# Designing a nanobody against the sulfur carrier protein ThiS

The target was ThiS from Vibrio caribbeanicus, a small protein of a family that carries sulfur for thiamine biosynthesis. The site considered here comprised a largely hydrophobic stretch of β-strands, the adjoining loops and the edge of a helix.

Target sequence: MTLEKHLSSRVSERVDNNTVNILLNGESRQVHQNSSLYTLVKQEKLIDRGVVIAINNQIIPHHQWEQKLMVEGDNISIFQAIAGG

Starting nanobody: QVQLVESGGGLVRTGGSLRLSCAASGSLSSVTLTKWYRQAPGLQREWIATILPGYPPFYASSVEGRFTGSRENEETVYLYLNNLEPEDTAVYYCEVVDLLSQESYWGQGTQVTVSS

In silico complex, binder last:
Amino acid sequence: MTLEKHLSSRVSERVDNNTVNILLNGESRQVHQNSSLYTLVKQEKLIDRGVVIAINNQIIPHHQWEQKLMVEGDNISIFQAIAGG
Amino acid sequence: QVQLVESGGGLVRTGGSLRLSCAASGSLSSVTLTKWYRQAPGLQREWIATILPGYPPFYASSVEGRFTGSRENEETVYLYLNNLEPEDTAVYYCEVVDLLSQESYWGQGTQVTVSS
């Protein structure tokens, strides 16, 4: 019986989770805490020409992508607004 | 549950103008965009424009400078067709995409015929 487990739930939860969980086009993703939408676009290797991003019922203009940080539970949709390219 | 109606098509002479509208009713989220397509007989449907809040409209190169999209409200979008040419003859369709649910809704189409 190895119950030397000291439950300091504070420290584990504050430090162990440098990621947040988001939905990206209906699929779960983990991203680093404090990651911006621009970082997500880069990680997904998306060409930003004609790409539109919405978070939680709000379209996020391209010029806001670098400053818009993703938070736990964000529902993110990435959509191609043009054909081709 | 969601109904789309395109309207504003018709017969027009070369150089003429038309205003198409795409009107949606029913349960849509507040985050939608509208795409316009056209299809000539026997050809594949061709994307021509996308209208959404917060961005300037996007256009295919074949119509840029001649067609202008505008958003009237969450349920109604217009497409102004200017300087029409016979090659613009097609059935024009709108697609409304709910960005959060990723569901798409299509209208029945409106015929545009450009005579010489």

None of these binders was made or assayed, so all structures and binding effects are predictions. Each trial mutated the running best, and only improvements were carried forward. Numbering is sequential along each chain and follows no antibody scheme. Residues belong to the binder unless marked as those of ThiS, the target.

## CDR2, CDR3 and the loops around the strands

Trial 1 combined Y55E in CDR2 with L99V in CDR3. The starting nanobody could not be placed reliably on ThiS, so neither old residue had assignable contacts. Computed binding went up, and Y55E/L99V became the running best. E55 lay against target P61 and hydrogen-bonded to the backbone of target H62, while V99 touched target A54, I59 and F79 and bonded through its backbone to target S77. Either mutation, or both, could have been responsible.

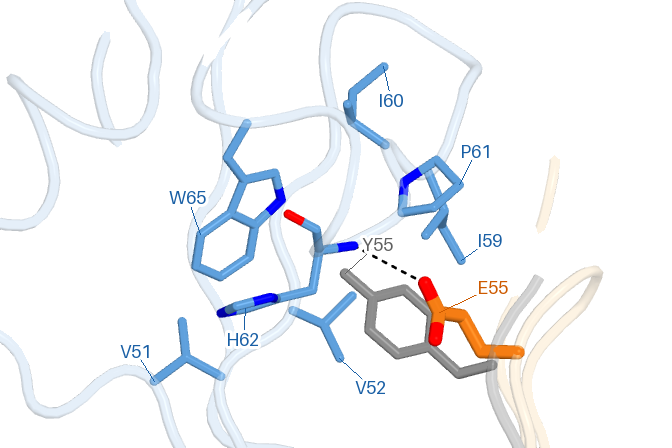
Y55E, with the old side chain in gray, the new one in orange and target residues, including I59, P61 and H62, in blue. These views use one predicted model apiece and draw its polar contacts as dashes; some don't hold up in repeat predictions, and the text doesn't count them.

Trial 2 was F58H/D98H. F58 in CDR2 had rested on target G50, A81 and I82, whereas D98 in CDR3 had no consistent partner on ThiS. The calculation disfavored the pair, and no dependable binding arrangement emerged. Histidine may have been too polar for the patch under F58, but the mutations were not separated.

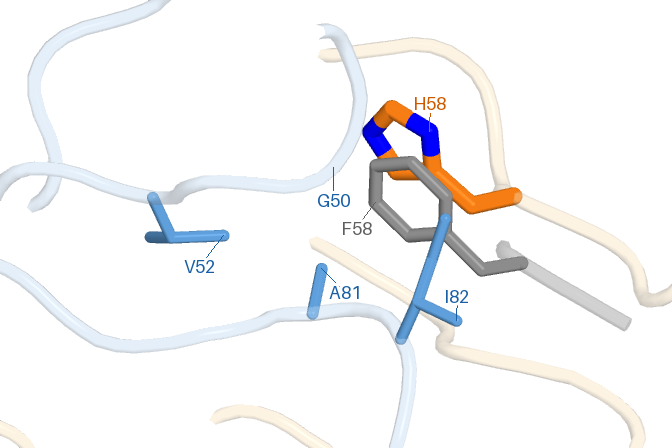
F58H beside target G50, V52, A81 and I82.

In trial 3, F58W replaced the same ring over target G50, A81 and I82. Computed binding stayed about level, so F58 remained. Tryptophan kept target A81 and I82 and reached target V52, while V31 lost its hold on target N57. Either large aromatic side chain apparently suited this nonpolar patch.

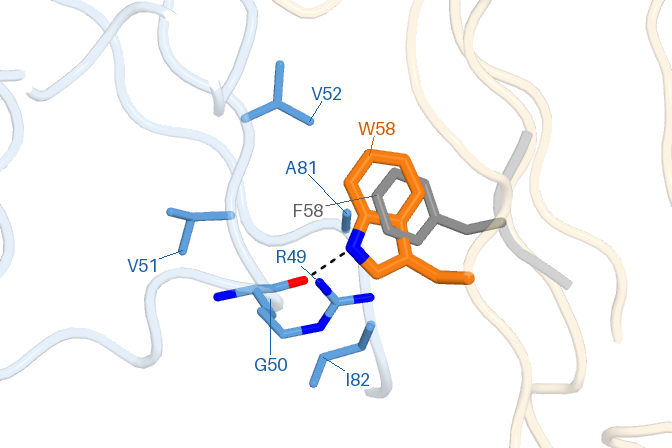
F58W with target residues including G50, V52, A81 and I82.

Trial 4, L52V, shortened a CDR2 side chain that touched the target's own V52. The calculation favored it, and it joined the running best. The new valine met both V52 and I59 of ThiS, and S30 gained a hydrogen bond to the backbone of target N57, although some contacts elsewhere were lost. A compact hydrophobic residue may have let the loop sit more comfortably against the target.

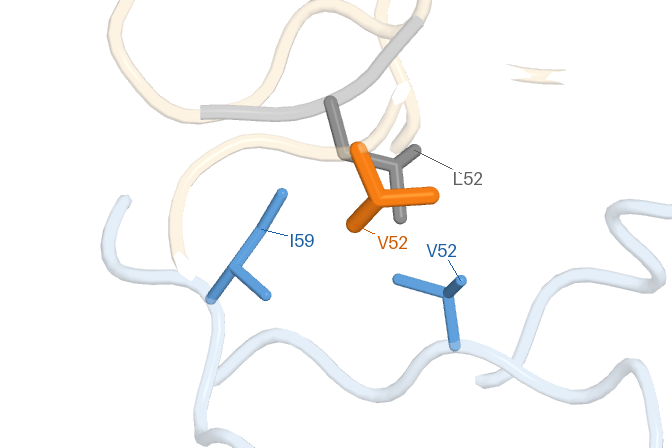
Binder mutation L52V facing target V52 and I59.

Trial 5 cut back a CDR3 leucine lying against target N57, with L100A. There was little change in computed binding, and the leucine was retained. Alanine still touched target N57, which suggested that the rest of the leucine contributed little overall.

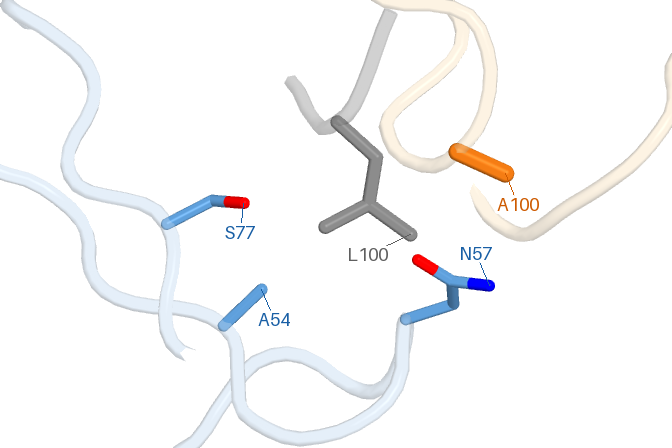
L100A near target A54, N57 and S77.

Y59G, in trial 6, removed a CDR2 side chain that had no persistent contact with ThiS. Computed binding went down. Glycine made no lasting contact either, and the bond from S30 to target N57 disappeared. That bond was also lost in the harmless trial 5, so the contacts did not explain the result; the tyrosine may have supported the nanobody's own structure, or glycine may have loosened it.

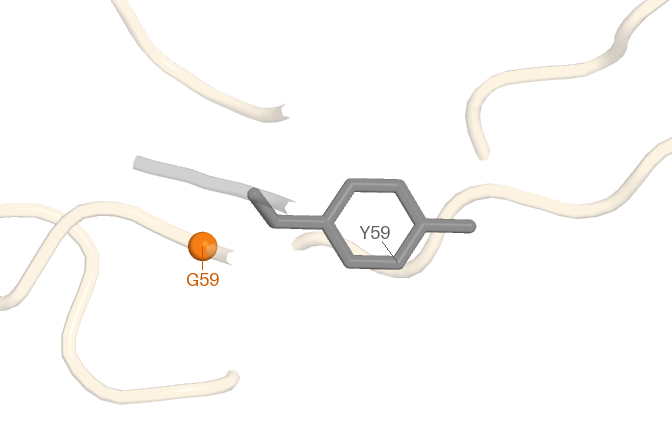
Y59G, with no target residue near enough to be drawn.

Trial 7, G54K, put a long, charged side chain on a CDR2 position that only grazed target P61. The calculation was indifferent, and G54 stayed. Lysine was just as marginal a contact, probably because it could extend into solvent.

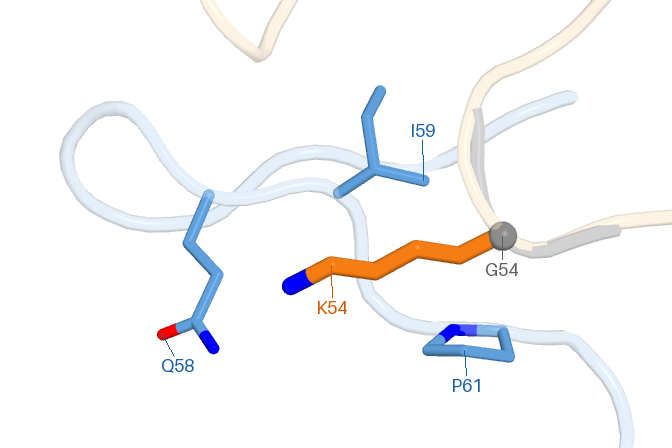
G54K alongside target Q58, I59 and P61.

Trial 8, P53E/L100I, altered a CDR2 proline resting on target I59 and the leucine beside target N57. Computed binding scarcely moved, so neither mutation was kept. E53 only brushed target I59, and I100 preserved the contact with target N57. Both positions seemed tolerant, although opposing effects could have cancelled.

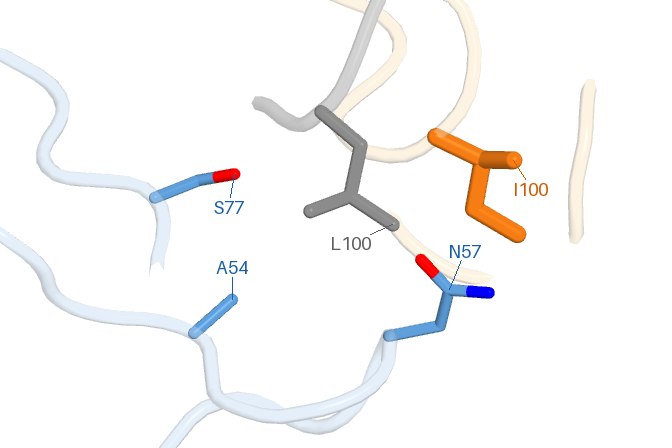
L100I near target A54, N57 and S77.

## The surface around target I59

In trial 9, V31L lengthened a CDR1 side chain that lay across target N57, Q58 and I59. It was disfavored by the calculation. Leucine touched the same residues, while elsewhere S30 lost its bond to target N57, E55 stopped packing against target H62, and other hydrogen bonds formed. These exchanges gave no clear explanation, though the shorter, β-branched valine may have fitted this target loop better.

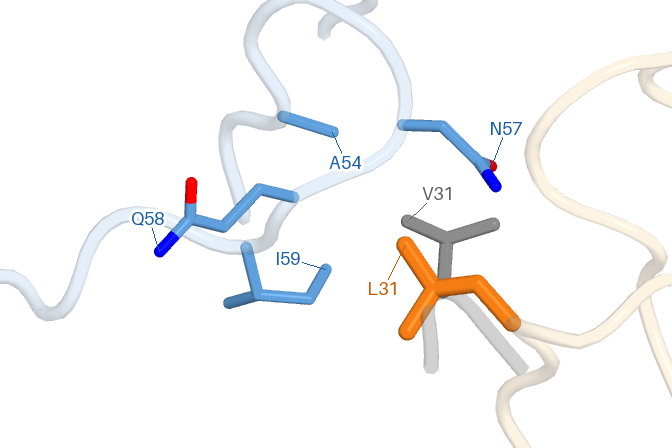
V31L against target A54, N57, Q58 and I59.

Trial 10 changed the proline on target I59 by itself, with P53S. Computed binding held roughly steady, leaving the running best unchanged. Serine hardly reached target I59, while V31 and K35 gained hydrogen bonds to target N57 and Q80, respectively. As in trial 8, the proline's packing appeared dispensable or easily compensated.

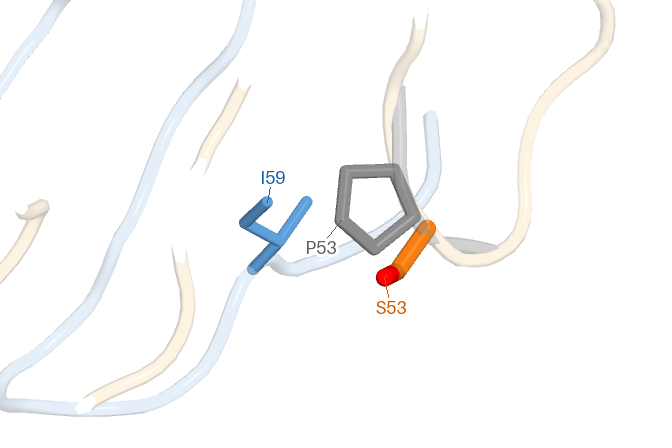
P53S next to target I59.

## The strand face around target F79 and its rim

Trial 11 introduced Q102R in CDR3, where glutamine had made no sustained contact with ThiS. Computed binding rose, and R102 was carried forward. Arginine lay against target F79 and hydrogen-bonded to target N25, S77 and the backbone of target I78; V99 also gained a backbone bond to target S77. The likely advantage was reach and mixed chemistry, since arginine can cover an aromatic ring while its tip donates hydrogen bonds to the polar groups around it.

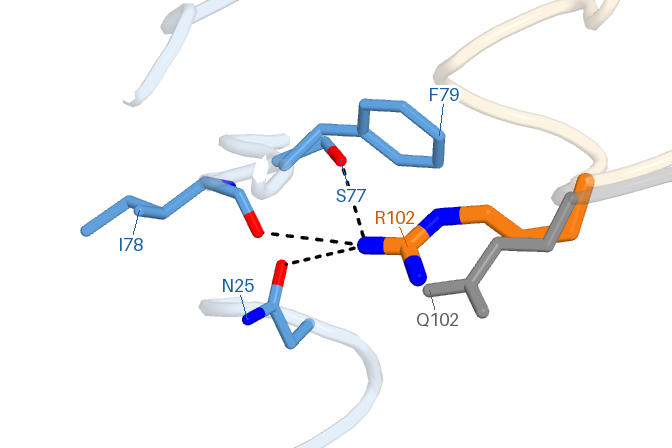
Q102R with target N25, S77, I78 and F79.

Trial 12 placed arginine in CDR1, where L33R replaced a leucine in contact with target V52 and F79. Computed binding fell sharply, and the nanobody no longer had a well-defined position on ThiS. Burying a charge against those hydrophobic side chains would probably have stripped it of water without supplying a polar partner.

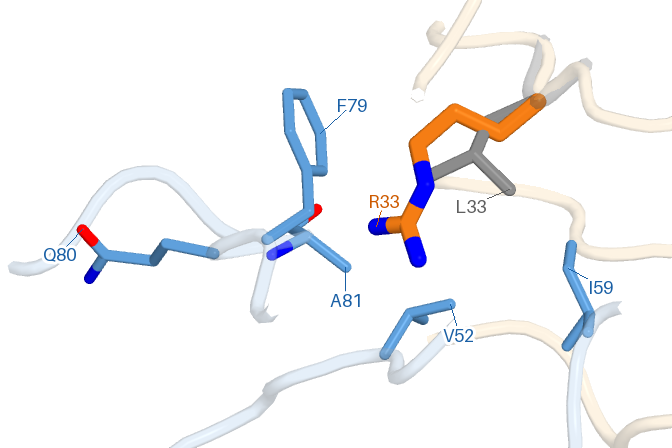
L33R, overlaid on the earlier design's pose, with target V52, I59, F79, Q80 and A81.

Trial 13, E55F, exchanged the glutamate that touched target P61 and H62 and bonded to the latter's backbone. The calculation showed no clear preference, and E55 stayed. Phenylalanine lay on target I59 and P61, perhaps making up in nonpolar contact for the lost hydrogen bond. A negative charge here therefore seemed unnecessary.

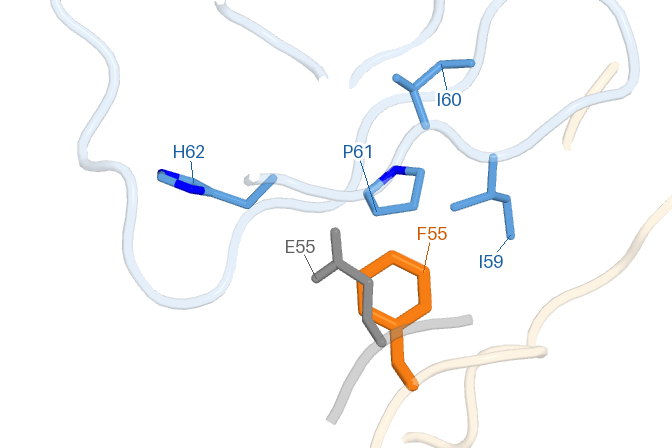
E55F beside target I59, I60, P61 and H62.

Trial 14 was V31F/L33S, enlarging the valine on target N57, Q58 and I59 while shrinking the leucine on target V52 and F79. The calculation strongly disfavored the combination and gave no trustworthy arrangement of the complex. Crowding at position 31 and lost hydrophobic contact at position 33 were both plausible given trials 9 and 12, but neither could be singled out.

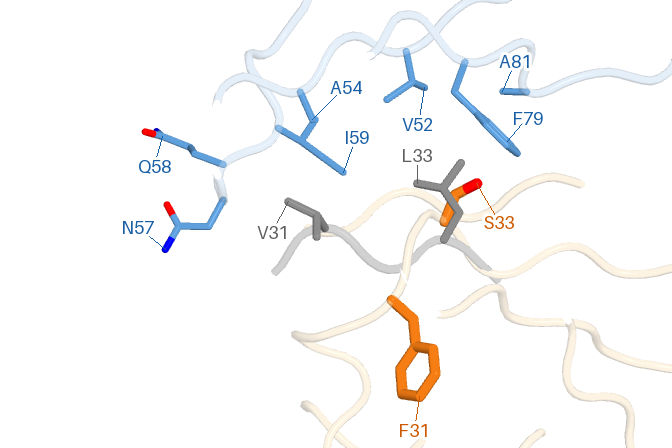
V31F/L33S, overlaid on the earlier design's pose, with target residues including V52, N57, I59 and F79.

In trial 15, V99L/R102Q restored two starting residues. V99 had touched target F79 and bonded through its backbone to target S77, and R102 had engaged target N25, S77, I78 and F79. Computed binding dropped a long way. L99 met target I59 and F79, while Q102 touched target F79 without the arginine's hydrogen bonds. Their loss probably contributed, in line with trial 11, but the share due to leucine was not isolated.

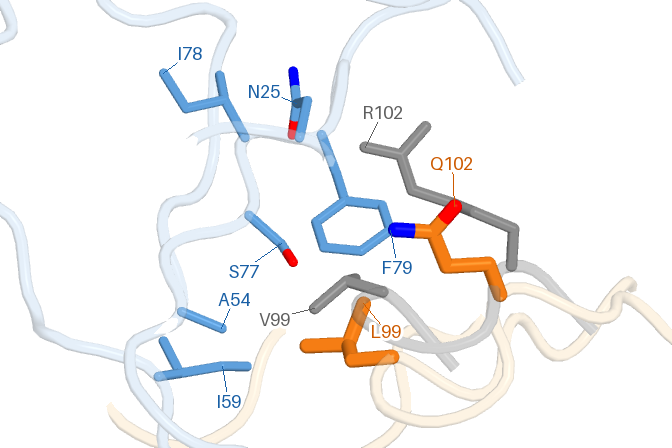
V99L/R102Q among target N25, A54, I59, S77, I78 and F79.

Trial 16 changed only the valine by target S77 and F79, with V99D. The result was a large decrease in computed binding, and the variant could not be positioned with confidence. Aspartate is close to valine in size, so the likelier difficulty was its charge beside the ring of target F79.

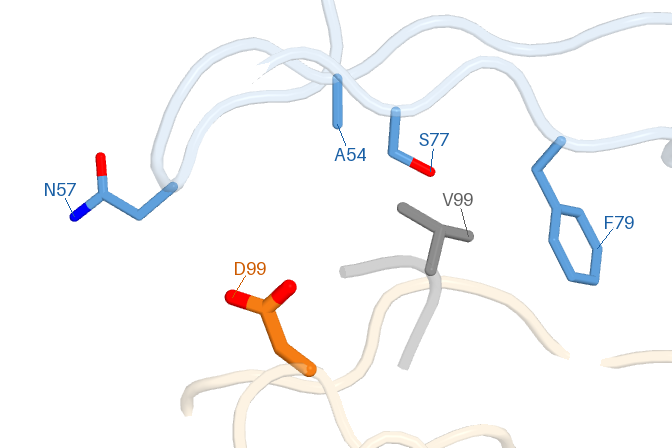
V99D, overlaid on the earlier design's pose, with target A54, N57, S77 and F79.

Trial 17 applied V52Y to the binder valine that sat on target V52 and I59. It was heavily disfavored by the calculation. Tyrosine reached the same partners, but S30, V31 and L100 lost contacts with target N57, Q58 and A54, respectively. Together with trial 4, this suggested a tight space in which extra bulk disturbed the neighboring loops.

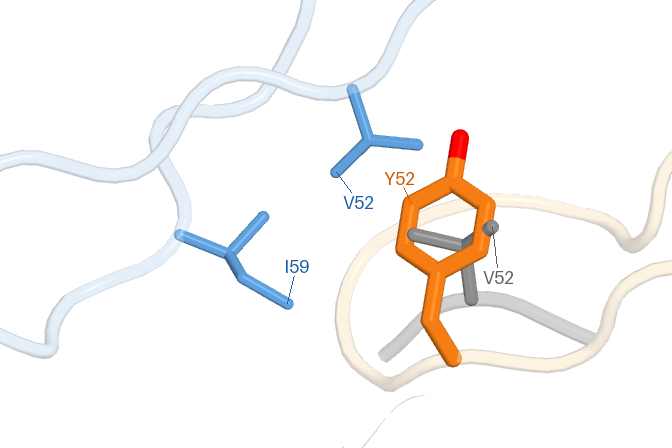
Binder mutation V52Y facing target V52 and I59.

Trial 18, L33F, put an aromatic ring in place of the leucine on target V52 and F79. Computed binding went up, and the mutation was kept. F33 retained those partners and added target I59. V31, K35 and W47 gained hydrogen bonds to target N57, Q80 and A81, respectively, while S30 and V99 lost theirs. The broader nonpolar side chain probably covered the hydrophobic face more fully.

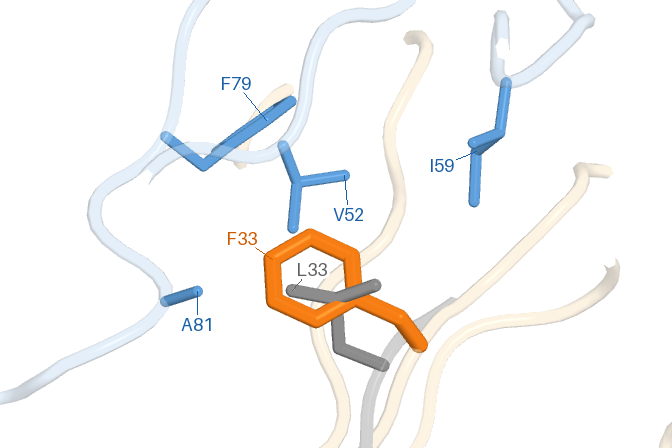
L33F with target V52, I59, F79 and A81.

## The interface as a whole

The best design overall was L33F/L52V/Y55E/L99V/Q102R. Its computed binding was far above that of the start, and its interface was predicted with confidence.

Final nanobody: QVQLVESGGGLVRTGGSLRLSCAASGSLSSVTFTKWYRQAPGLQREWIATIVPGEPPFYASSVEGRFTGSRENEETVYLYLNNLEPEDTAVYYCEVVDVLSRESYWGQGTQVTVSS

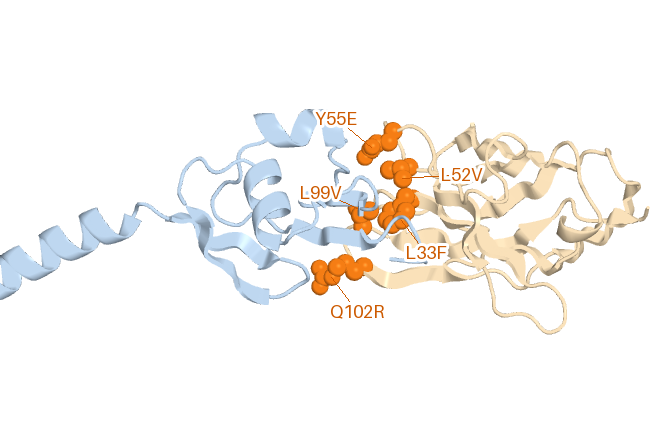
The whole final complex, with ThiS in pale blue, the nanobody in pale orange and side chains that differ from the start as orange spheres.

The predictions favored a hydrophobic center fitted over target V52, I59 and F79, with phenylalanine at binder position 33 and compact valines at 31 and 52. Valine also suited position 99, although its advantage over leucine was seen only in paired mutations. Around this center, they favored arginine at 102, reaching target N25, S77 and F79, and a large aromatic residue at 58 beside target A81. In the final model, K35, T50 and framework residue W47 also hydrogen-bonded to the target backbone at Q80 or A81, though no trial tested their importance.

Positions 53, 54, 55 and 100 accepted the substitutions tried with little predicted effect. What the calculation argued against was charge at 33 or 99, extra bulk at 31 or 52, and glycine in place of Y59, even though that tyrosine made no regular contact with ThiS.